# Reading an antibody interface on ribosomal protein uL23

The target is bacterial uL23, a protein of the large ribosomal subunit. The site in question joins its lysine-rich N-terminal stretch to the end of a nearby helix, offering a mix of charged side chains, hydrophobic ones and exposed backbone. The binder is an antibody Fv, made of a heavy-chain and a light-chain variable domain.

Target sequence: MSNYKVIKTVVLTEKSSAAMEDQNKYTFKVASSANKIEIANAVQKIFNVKVQSVNTMNYTGKKKRQRTAMAGKKANWKKAIVTLKSGEIINLY

Starting design: VH: QVQLVQSGAEVKKPGASVKVSCKASGYTSDHYTLNWVRQAPGQGLEWMGEIIAFVNKLYYDEKFQGRVTMTRDTSISTAYMELSRLRSDDTAVYYCARHEMDDDDDLVYWGQGTTVTVSS VL: DIQMTQSPSFLSASVGDRVTITCRASQSIGSDLAWYQQKPEKAPKRLIYKASTLDSGVPSRFSGSGSGTEFTLTISSLQPEDFATYYCQQDYVPQGTFGQGTKLEIK

Folding the sequences together gives this model.
Amino acid sequence: MSNYKVIKTVVLTEKSSAAMEDQNKYTFKVASSANKIEIANAVQKIFNVKVQSVNTMNYTGKKKRQRTAMAGKKANWKKAIVTLKSGEIINLY
Amino acid sequence: QVQLVQSGAEVKKPGASVKVSCKASGYTSDHYTLNWVRQAPGQGLEWMGEIIAFVNKLYYDEKFQGRVTMTRDTSISTAYMELSRLRSDDTAVYYCARHEMDDDDDLVYWGQGTTVTVSS
Amino acid sequence: DIQMTQSPSFLSASVGDRVTITCRASQSIGSDLAWYQQKPEKAPKRLIYKASTLDSGVPSRFSGSGSGTEFTLTISSLQPEDFATYYCQQDYVPQGTFGQGTKLEIK
């Protein structure tokens, strides 16, 4: 398993931005095969912070309906909501 | 498939700066890391630093901290490594290396290298 | 920083020989280790990642093993094109340090 590279991107919406400010929670898109332990380790290594908890949600990717569909398992993705320990912060900009 | 093309060879005097470019072409994504690695004549590979593009995070090896600056211009798919206060022992071939990550693939691409010669 | 130490630094061998190169990490890196081959005046080429996974197009005579702090690259039967310098690299943390290299030469 690729260690810190399981983090694919930061999810920035009005809801996720509010969670960062109010609850010290950060939302990431992660590799679909990543588990909570791997996600926590990756966030700690990339951002040098301590993680309190990780919650994940699996999403089924949409299947392409095109005639030459290169359909596969690549459409699935996972969202992770990472709660940092008190006093920790990630600067995303 | 990604191709990395680096800027041409440079000859510099001690105390000067050099800025090496690395342009990506072909299929590219935002889920990648870009590394700079150098190799002095007859020596091994030396990691200099990394950009983790998908979270815009930079890491420099302690040896180069304060002398190296790594930047990107995403509008032209080009990364830069600038090394200042050059010394003769900075003479090396400088490489960029790009790791494209996907659930199914772990791909690495290397630039052709840029020779930097520092001499008085 | 995680230091990577290769042994041997220099190895002389004949075509057809079995060759083993080792790499030791200063702390556990799990399986987050890659092996690179470099020929003169060429960019490095990755052979193996995650300690034991062969990159696409790499001949099956190359194999990698190990986890934690001890790792091995094995070439089961040397071919003329295998004479090169070999490097390990840890990719456990963003500071991806290399071993000092092992130069493999014709005997």

All structures and effects on binding here are computed predictions, not measurements. Residues are numbered sequentially along each chain, and each trial makes one replacement in the best design so far and is judged against it.

## The loops around the target's N-terminal stretch

What happens if a histidine in CDR-H1 becomes an acid, as in heavy-chain His31Asp? The replacement is expected to hurt badly. The histidine hydrogen-bonds to the backbone of target Lys5 and Ile7 and rests against Lys8, whereas with aspartate the complex cannot be modelled reliably. An acid looks tempting beside lysines, but it probably cannot reproduce the ring's packing and hydrogen bonds. Histidine stays.

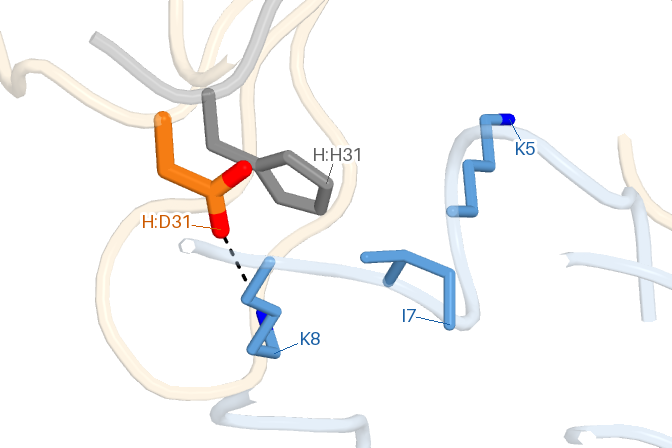
Heavy-chain His31Asp, with the old side chain in gray, the new one in orange, and target Lys5, Ile7 and Lys8 in blue. Only one of the repeated predictions is pictured each time, with dashes for its possible hydrogen bonds; the text counts only contacts that most of the models share.

How about a longer, polar side chain in CDR-L3, with light-chain Val93Gln? Predicted binding is about the same. Valine only grazes target Tyr4, and so does glutamine, while heavy-chain Phe54 loses its contact with target Lys8. Neither side chain seems to contribute much here, and valine is kept.

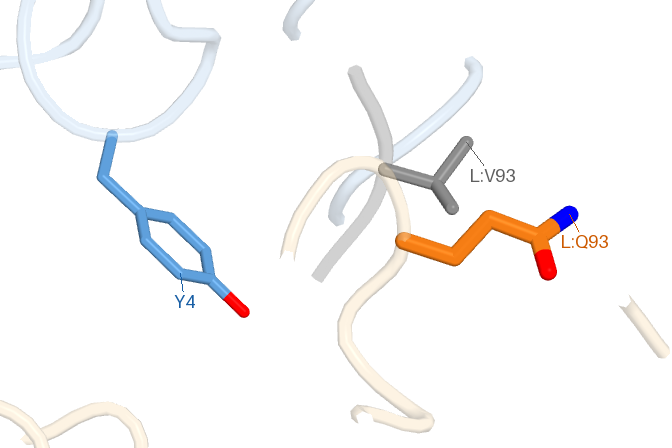
Light-chain Val93Gln beside target Tyr4.

In CDR-H2, can one hydrophobic residue stand in for another, as in heavy-chain Phe54Val? This is expected to hurt a great deal. Phenylalanine lies against target Ile7 and Lys8, and the valine variant yields no trustworthy arrangement on the target. A short, branched side chain presumably cannot cover the same surface as a broad ring, so the starting design stands.

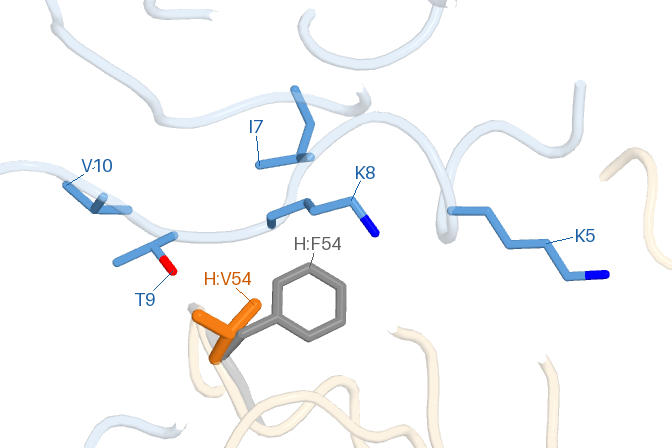
Heavy-chain Phe54Val with target Lys5, Ile7, Lys8, Thr9 and Val10.

## CDR-H2 and the hydrophobic surface it faces

What does heavy-chain Lys57Tyr, a ring in place of a flexible cation, do? It is expected to help, and this variant becomes the best design so far. Lysine leans on target Ile46, while tyrosine meets Phe47, Ile90 and Asn91. The likely advantage is that the ring spans two parts of the target, the helix end and a loop near the C-terminus, covering hydrophobic surface on both.

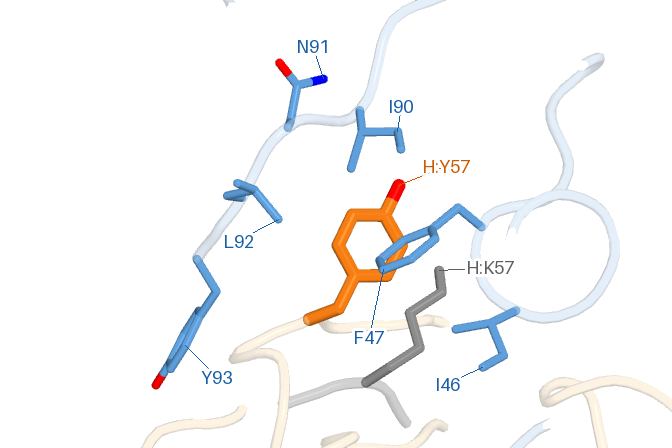
Heavy-chain Lys57Tyr among target Ile46, Phe47, Ile90, Asn91, Leu92 and Tyr93.

Leucine is larger than valine, so how does heavy-chain Phe54Leu fare? It is expected to hurt severely and is dropped. In the best design so far, phenylalanine presses on target Tyr4 and Ile7, and its backbone hydrogen-bonds to Thr9. With leucine, no dependable complex emerges. The two aliphatic replacements together suggest that hydrophobicity is not enough, and that the ring's size or flatness matters.

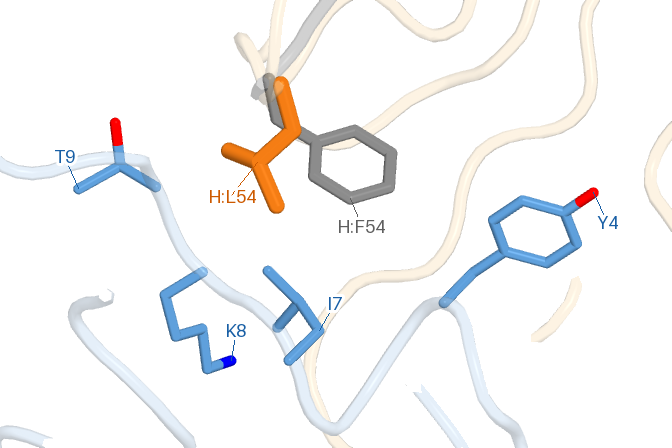
Heavy-chain Phe54Leu with target Tyr4, Ile7, Lys8 and Thr9.

Suppose the new tyrosine gives way to a small amide: what comes of heavy-chain Tyr57Asn? The change is expected to hurt. Asparagine still touches target Phe47 but gives up Ile90 and Asn91, and a new backbone hydrogen bond from heavy-chain Asp105 to target Lys5 does not make up the difference. This supports the idea that reaching the C-terminal loop is useful, and tyrosine remains.

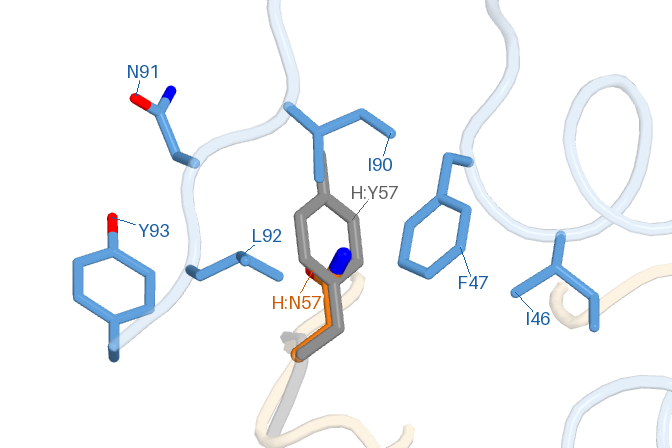
Heavy-chain Tyr57Asn near target Ile46, Phe47, Ile90 and Asn91.

## Charged and polar residues near the target's lysines

Does the length of an acid matter in light-chain Asp91Glu? No real change is expected. This aspartate forms a salt bridge with target Lys5 in the starting design, but in the best design so far it merely brushes Tyr4. Glutamate makes no lasting contact, although the backbone bond from heavy-chain Asp105 to target Lys5 appears again. Extra reach with the same charge seems to offer nothing, and it is not adopted.

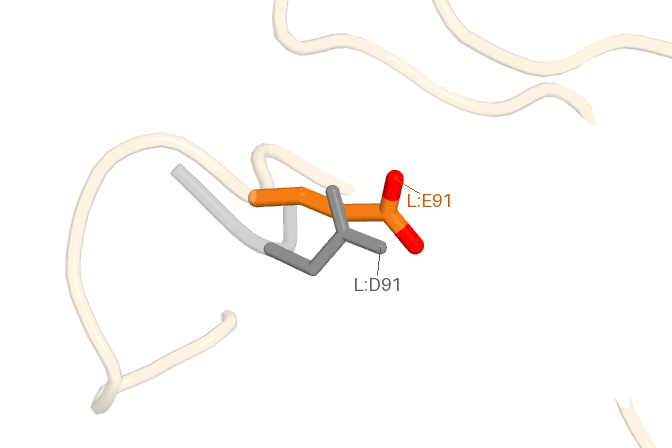
A close view of light-chain Asp91Glu.

And if an acid in CDR-H3 turns hydrophobic, with heavy-chain Asp103Leu? The prediction hardly moves, so aspartate is retained. Its initial salt bridge to target Lys8 is absent from the best design so far, where it only skims Lys5, and leucine skims both lysines. Elsewhere, heavy-chain Asp105 gains its backbone bond to target Lys5 and heavy-chain Asn56 loses contact with target Tyr93. The charge appears dispensable in this setting.

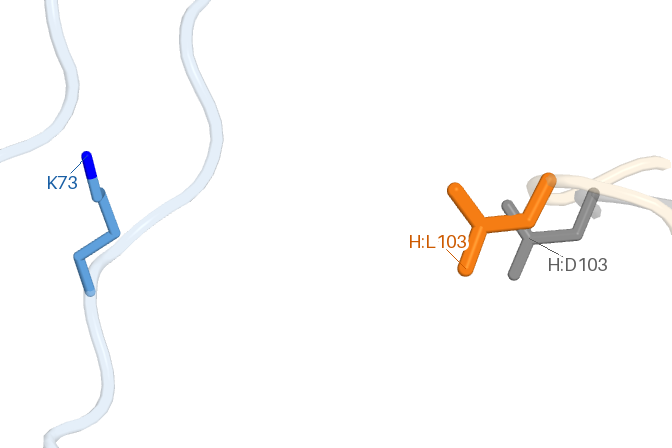
Heavy-chain Asp103Leu with target Lys73.

Would a flexible, uncharged side chain suit CDR-H1, as in heavy-chain His31Met? Methionine is expected to hurt greatly and is set aside. Histidine at this stage hydrogen-bonds to the backbone of target Tyr4 and sits against Lys8, while the variant cannot be placed with confidence. Methionine offers packing and aspartate offers polarity, but the position probably needs both, together with the hydrogen-bond donor that histidine supplies.

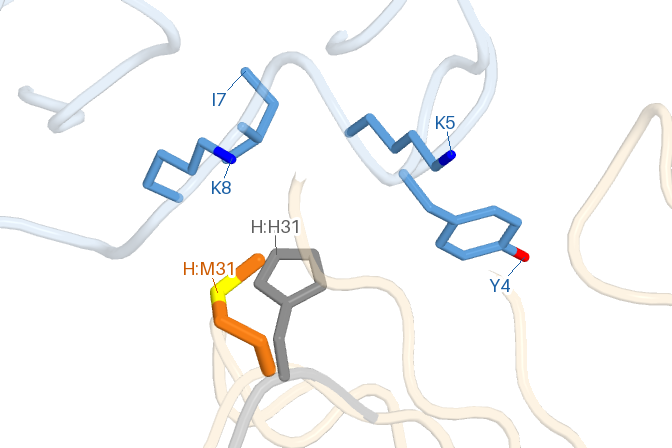
Heavy-chain His31Met beside target Tyr4, Lys5, Ile7 and Lys8.

## The surface around target Tyr4 and Ile46

What follows when CDR-L3 trades its proline through light-chain Pro94Leu? Expect it to hurt. Proline contacts target Tyr4 and Ile46, and leucine keeps only Ile46. The effect also crosses chains, since heavy-chain Tyr59 loses both its packing against target Ile46 and its hydrogen bond to that residue's backbone. The compact, rigid proline, which stays, may let both chains gather around the helix end.

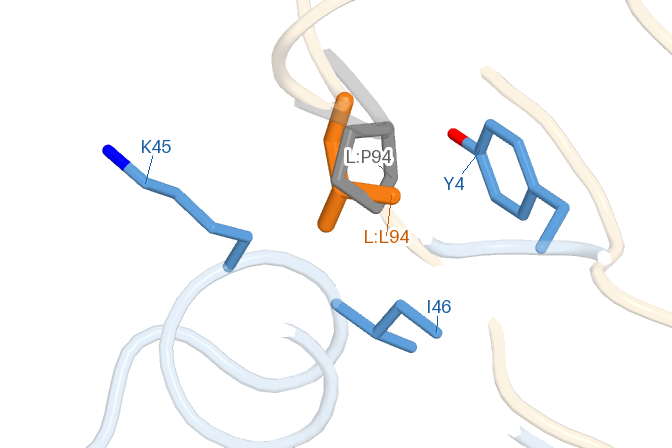
Light-chain Pro94Leu with target Tyr4, Lys45 and Ile46.

How does CDR-H3 respond to an aromatic ring, with heavy-chain Met101Tyr? This replacement is expected to help and is carried forward. Both side chains lie against target Tyr4 and Lys5, but two hydrogen bonds appear elsewhere: heavy-chain His31 to the backbone of target Ile7, and the backbone of heavy-chain Asp105 to target Lys5. A stiff ring may seat this stretch of the target better. The Asp105 bond also turns up in variants that bring no gain, so it is unlikely to be the whole reason.

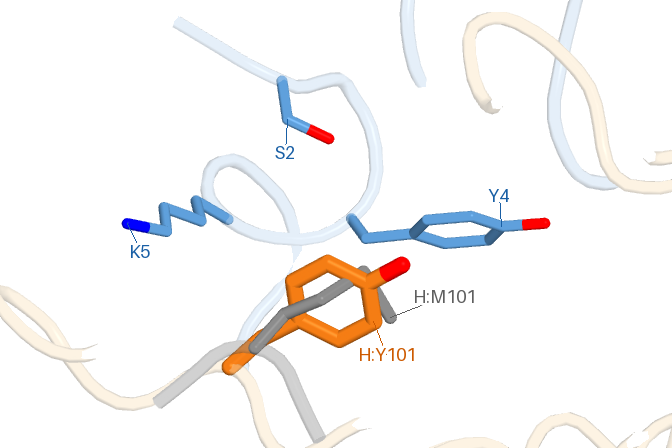
Heavy-chain Met101Tyr next to target Ser2, Tyr4 and Lys5.

Can a long cation do a ring's work in heavy-chain Tyr57Arg? The two are expected to bind about equally, so tyrosine keeps its place. Arginine retains target Phe47 and exchanges packing on Ile90 and Asn91 for a hydrogen bond to the Asn91 backbone. Meanwhile heavy-chain Tyr59 stops packing against target Ile46, and heavy-chain Asp103 loses a backbone bond to target Lys5. Tyrosine and arginine both link Phe47 to the target's C-terminal loop, unlike lysine and asparagine, which suggests that this span counts for more than charge.

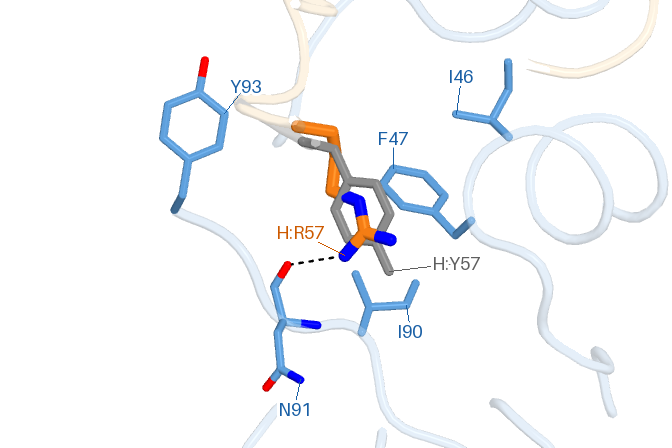
Heavy-chain Tyr57Arg among target Ile46, Phe47, Ile90, Asn91 and Tyr93.

## The CDR3 loops and their CDR-H2 neighbor

What is the effect of removing a charge while keeping the shape, as heavy-chain Asp102Asn does? It is expected to make little difference and is not taken up. Aspartate has no stable contact with the target. The asparagine's backbone hydrogen-bonds to target Lys5, but neighboring heavy-chain Asp103 loses its own backbone bond to that lysine, so one bond seems simply to replace another.

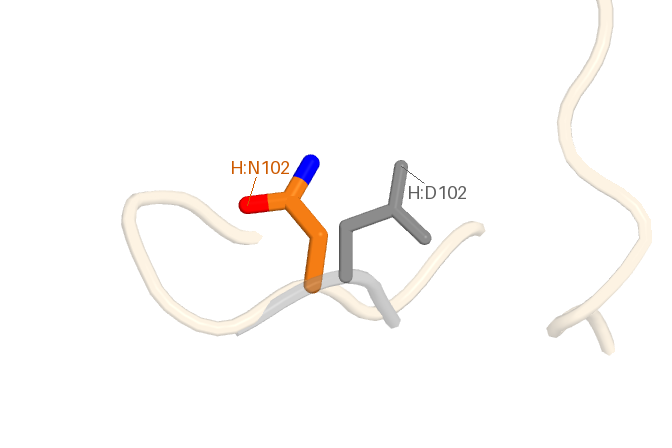
A close view of heavy-chain Asp102Asn.

With heavy-chain Tyr101 now present, how does light-chain Pro94Leu turn out? Once again it is expected to hurt. Proline and leucine both touch target Ile46, yet heavy-chain Tyr59 again loses both its contacts with that residue, and light-chain Tyr92 loses its backbone bond to target Asn3. The repetition strengthens the inference that proline matters through its neighbors, and it is kept.

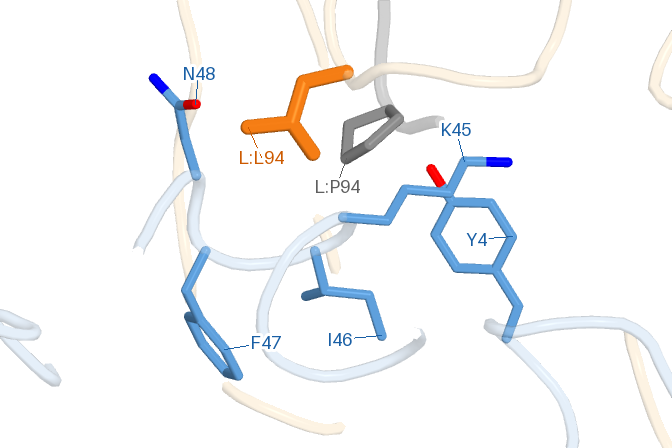
Light-chain Pro94Leu with target Tyr4, Lys45, Ile46, Phe47 and Asn48.

One position along, what does a positive charge do in light-chain Gln95Arg? Arginine is expected to help, and it joins the best design so far. Neither residue holds a steady contact with the target, though heavy-chain Asp102 gains a backbone hydrogen bond to target Lys5. An indirect effect on loop shape is possible, but the contacts do not really explain the result.

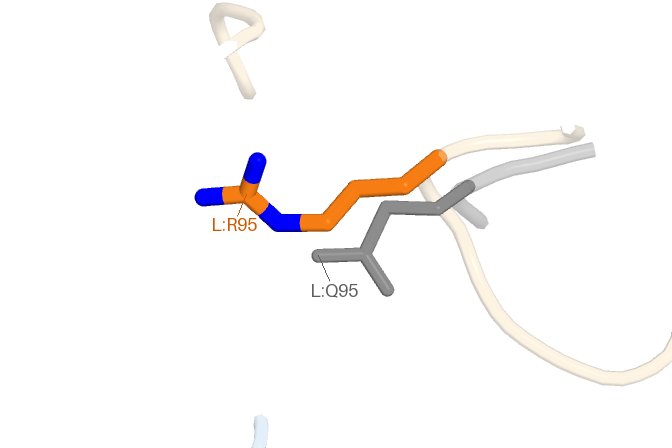
A close view of light-chain Gln95Arg.

What about a much larger hydrophobic side chain in CDR-H2, with heavy-chain Val55Trp? It is expected to hurt heavily, so valine stays. Valine nestles against target Val10 and Phe47, and tryptophan adds Ile7, Thr9, Phe28 and Leu92 to those. However, heavy-chain Phe54 loses its packing on target Tyr4 and its backbone bond to Thr9. The bulky ring probably wins its contacts by dislodging a more important neighbor.

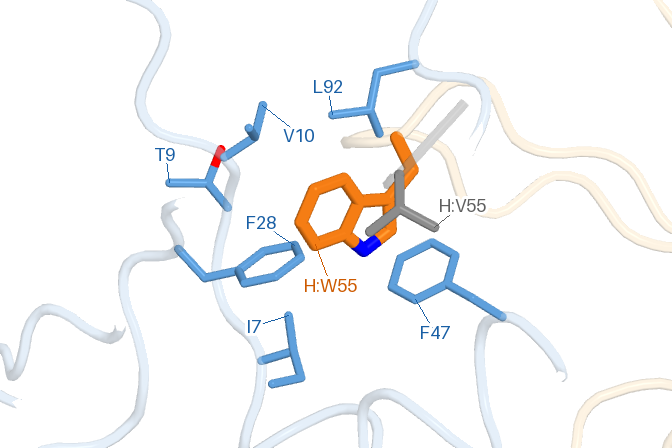
Heavy-chain Val55Trp among target Ile7, Thr9, Val10, Phe28, Phe47 and Leu92.

What if the CDR-L3 acid becomes hydrophobic, through light-chain Asp91Leu? The replacement is expected to help and is adopted. Like aspartate, leucine only brushes target Tyr4. Elsewhere, heavy-chain Phe54 gains contact with target Lys8, and heavy-chain Asp102 loses its backbone bond to target Lys5. Since glutamate changes little, shedding the charge may suit the local packing, though the direct contacts leave the cause open.

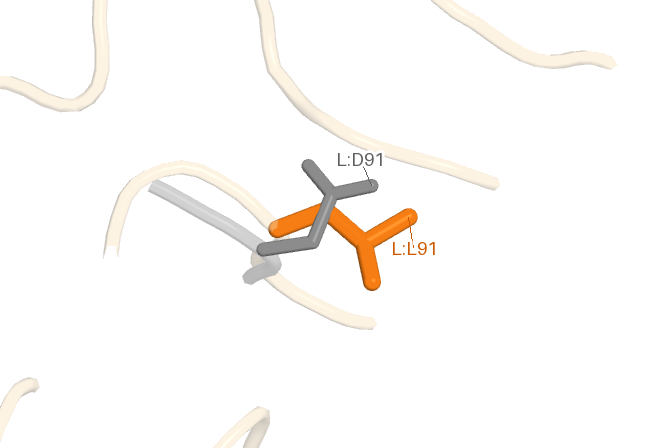
A close view of light-chain Asp91Leu.

## The interface as a whole

The best design overall carries heavy-chain Lys57Tyr and Met101Tyr with light-chain Asp91Leu and Gln95Arg. It is predicted to bind far better than the starting design, and its interface is modelled with confidence.

Final design: VH: QVQLVQSGAEVKKPGASVKVSCKASGYTSDHYTLNWVRQAPGQGLEWMGEIIAFVNYLYYDEKFQGRVTMTRDTSISTAYMELSRLRSDDTAVYYCARHEYDDDDDLVYWGQGTTVTVSS VL: DIQMTQSPSFLSASVGDRVTITCRASQSIGSDLAWYQQKPEKAPKRLIYKASTLDSGVPSRFSGSGSGTEFTLTISSLQPEDFATYYCQQLYVPRGTFGQGTKLEIK

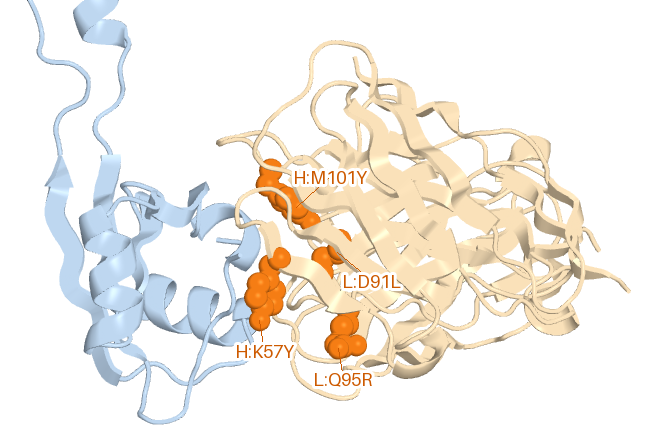
The whole final complex, with the target in pale blue, the binder in pale orange and the side chains that differ from the start as orange spheres.

So what does this target want from a binder? The predictions favor rings along its N-terminal stretch: heavy-chain His31 to hydrogen-bond to the target's backbone, heavy-chain Phe54 to cover target Tyr4, Ile7 and Lys8, and heavy-chain Tyr101 to lie against target Tyr4 and Lys5. At heavy-chain position 57, they favor a side chain that spans target Phe47 and the loop around Asn91, as tyrosine or arginine does.

Beside these, compact residues are preferred. Heavy-chain Val55 appears to leave room for Phe54, and light-chain Pro94 appears to support heavy-chain Tyr59 at target Ile46. Leucine at light-chain position 91 and arginine at 95 are favored despite little or no direct contact, while the replacements tried at light-chain 93 and heavy-chain 102 and 103 are neutral.

The predictions argue against exchanging heavy-chain His31 or Phe54 for side chains without rings, shortening heavy-chain position 57, or adding bulk at heavy-chain 55 or light-chain 94. Touching more of the target is not expected to pay when it disturbs the residues that carry the interface.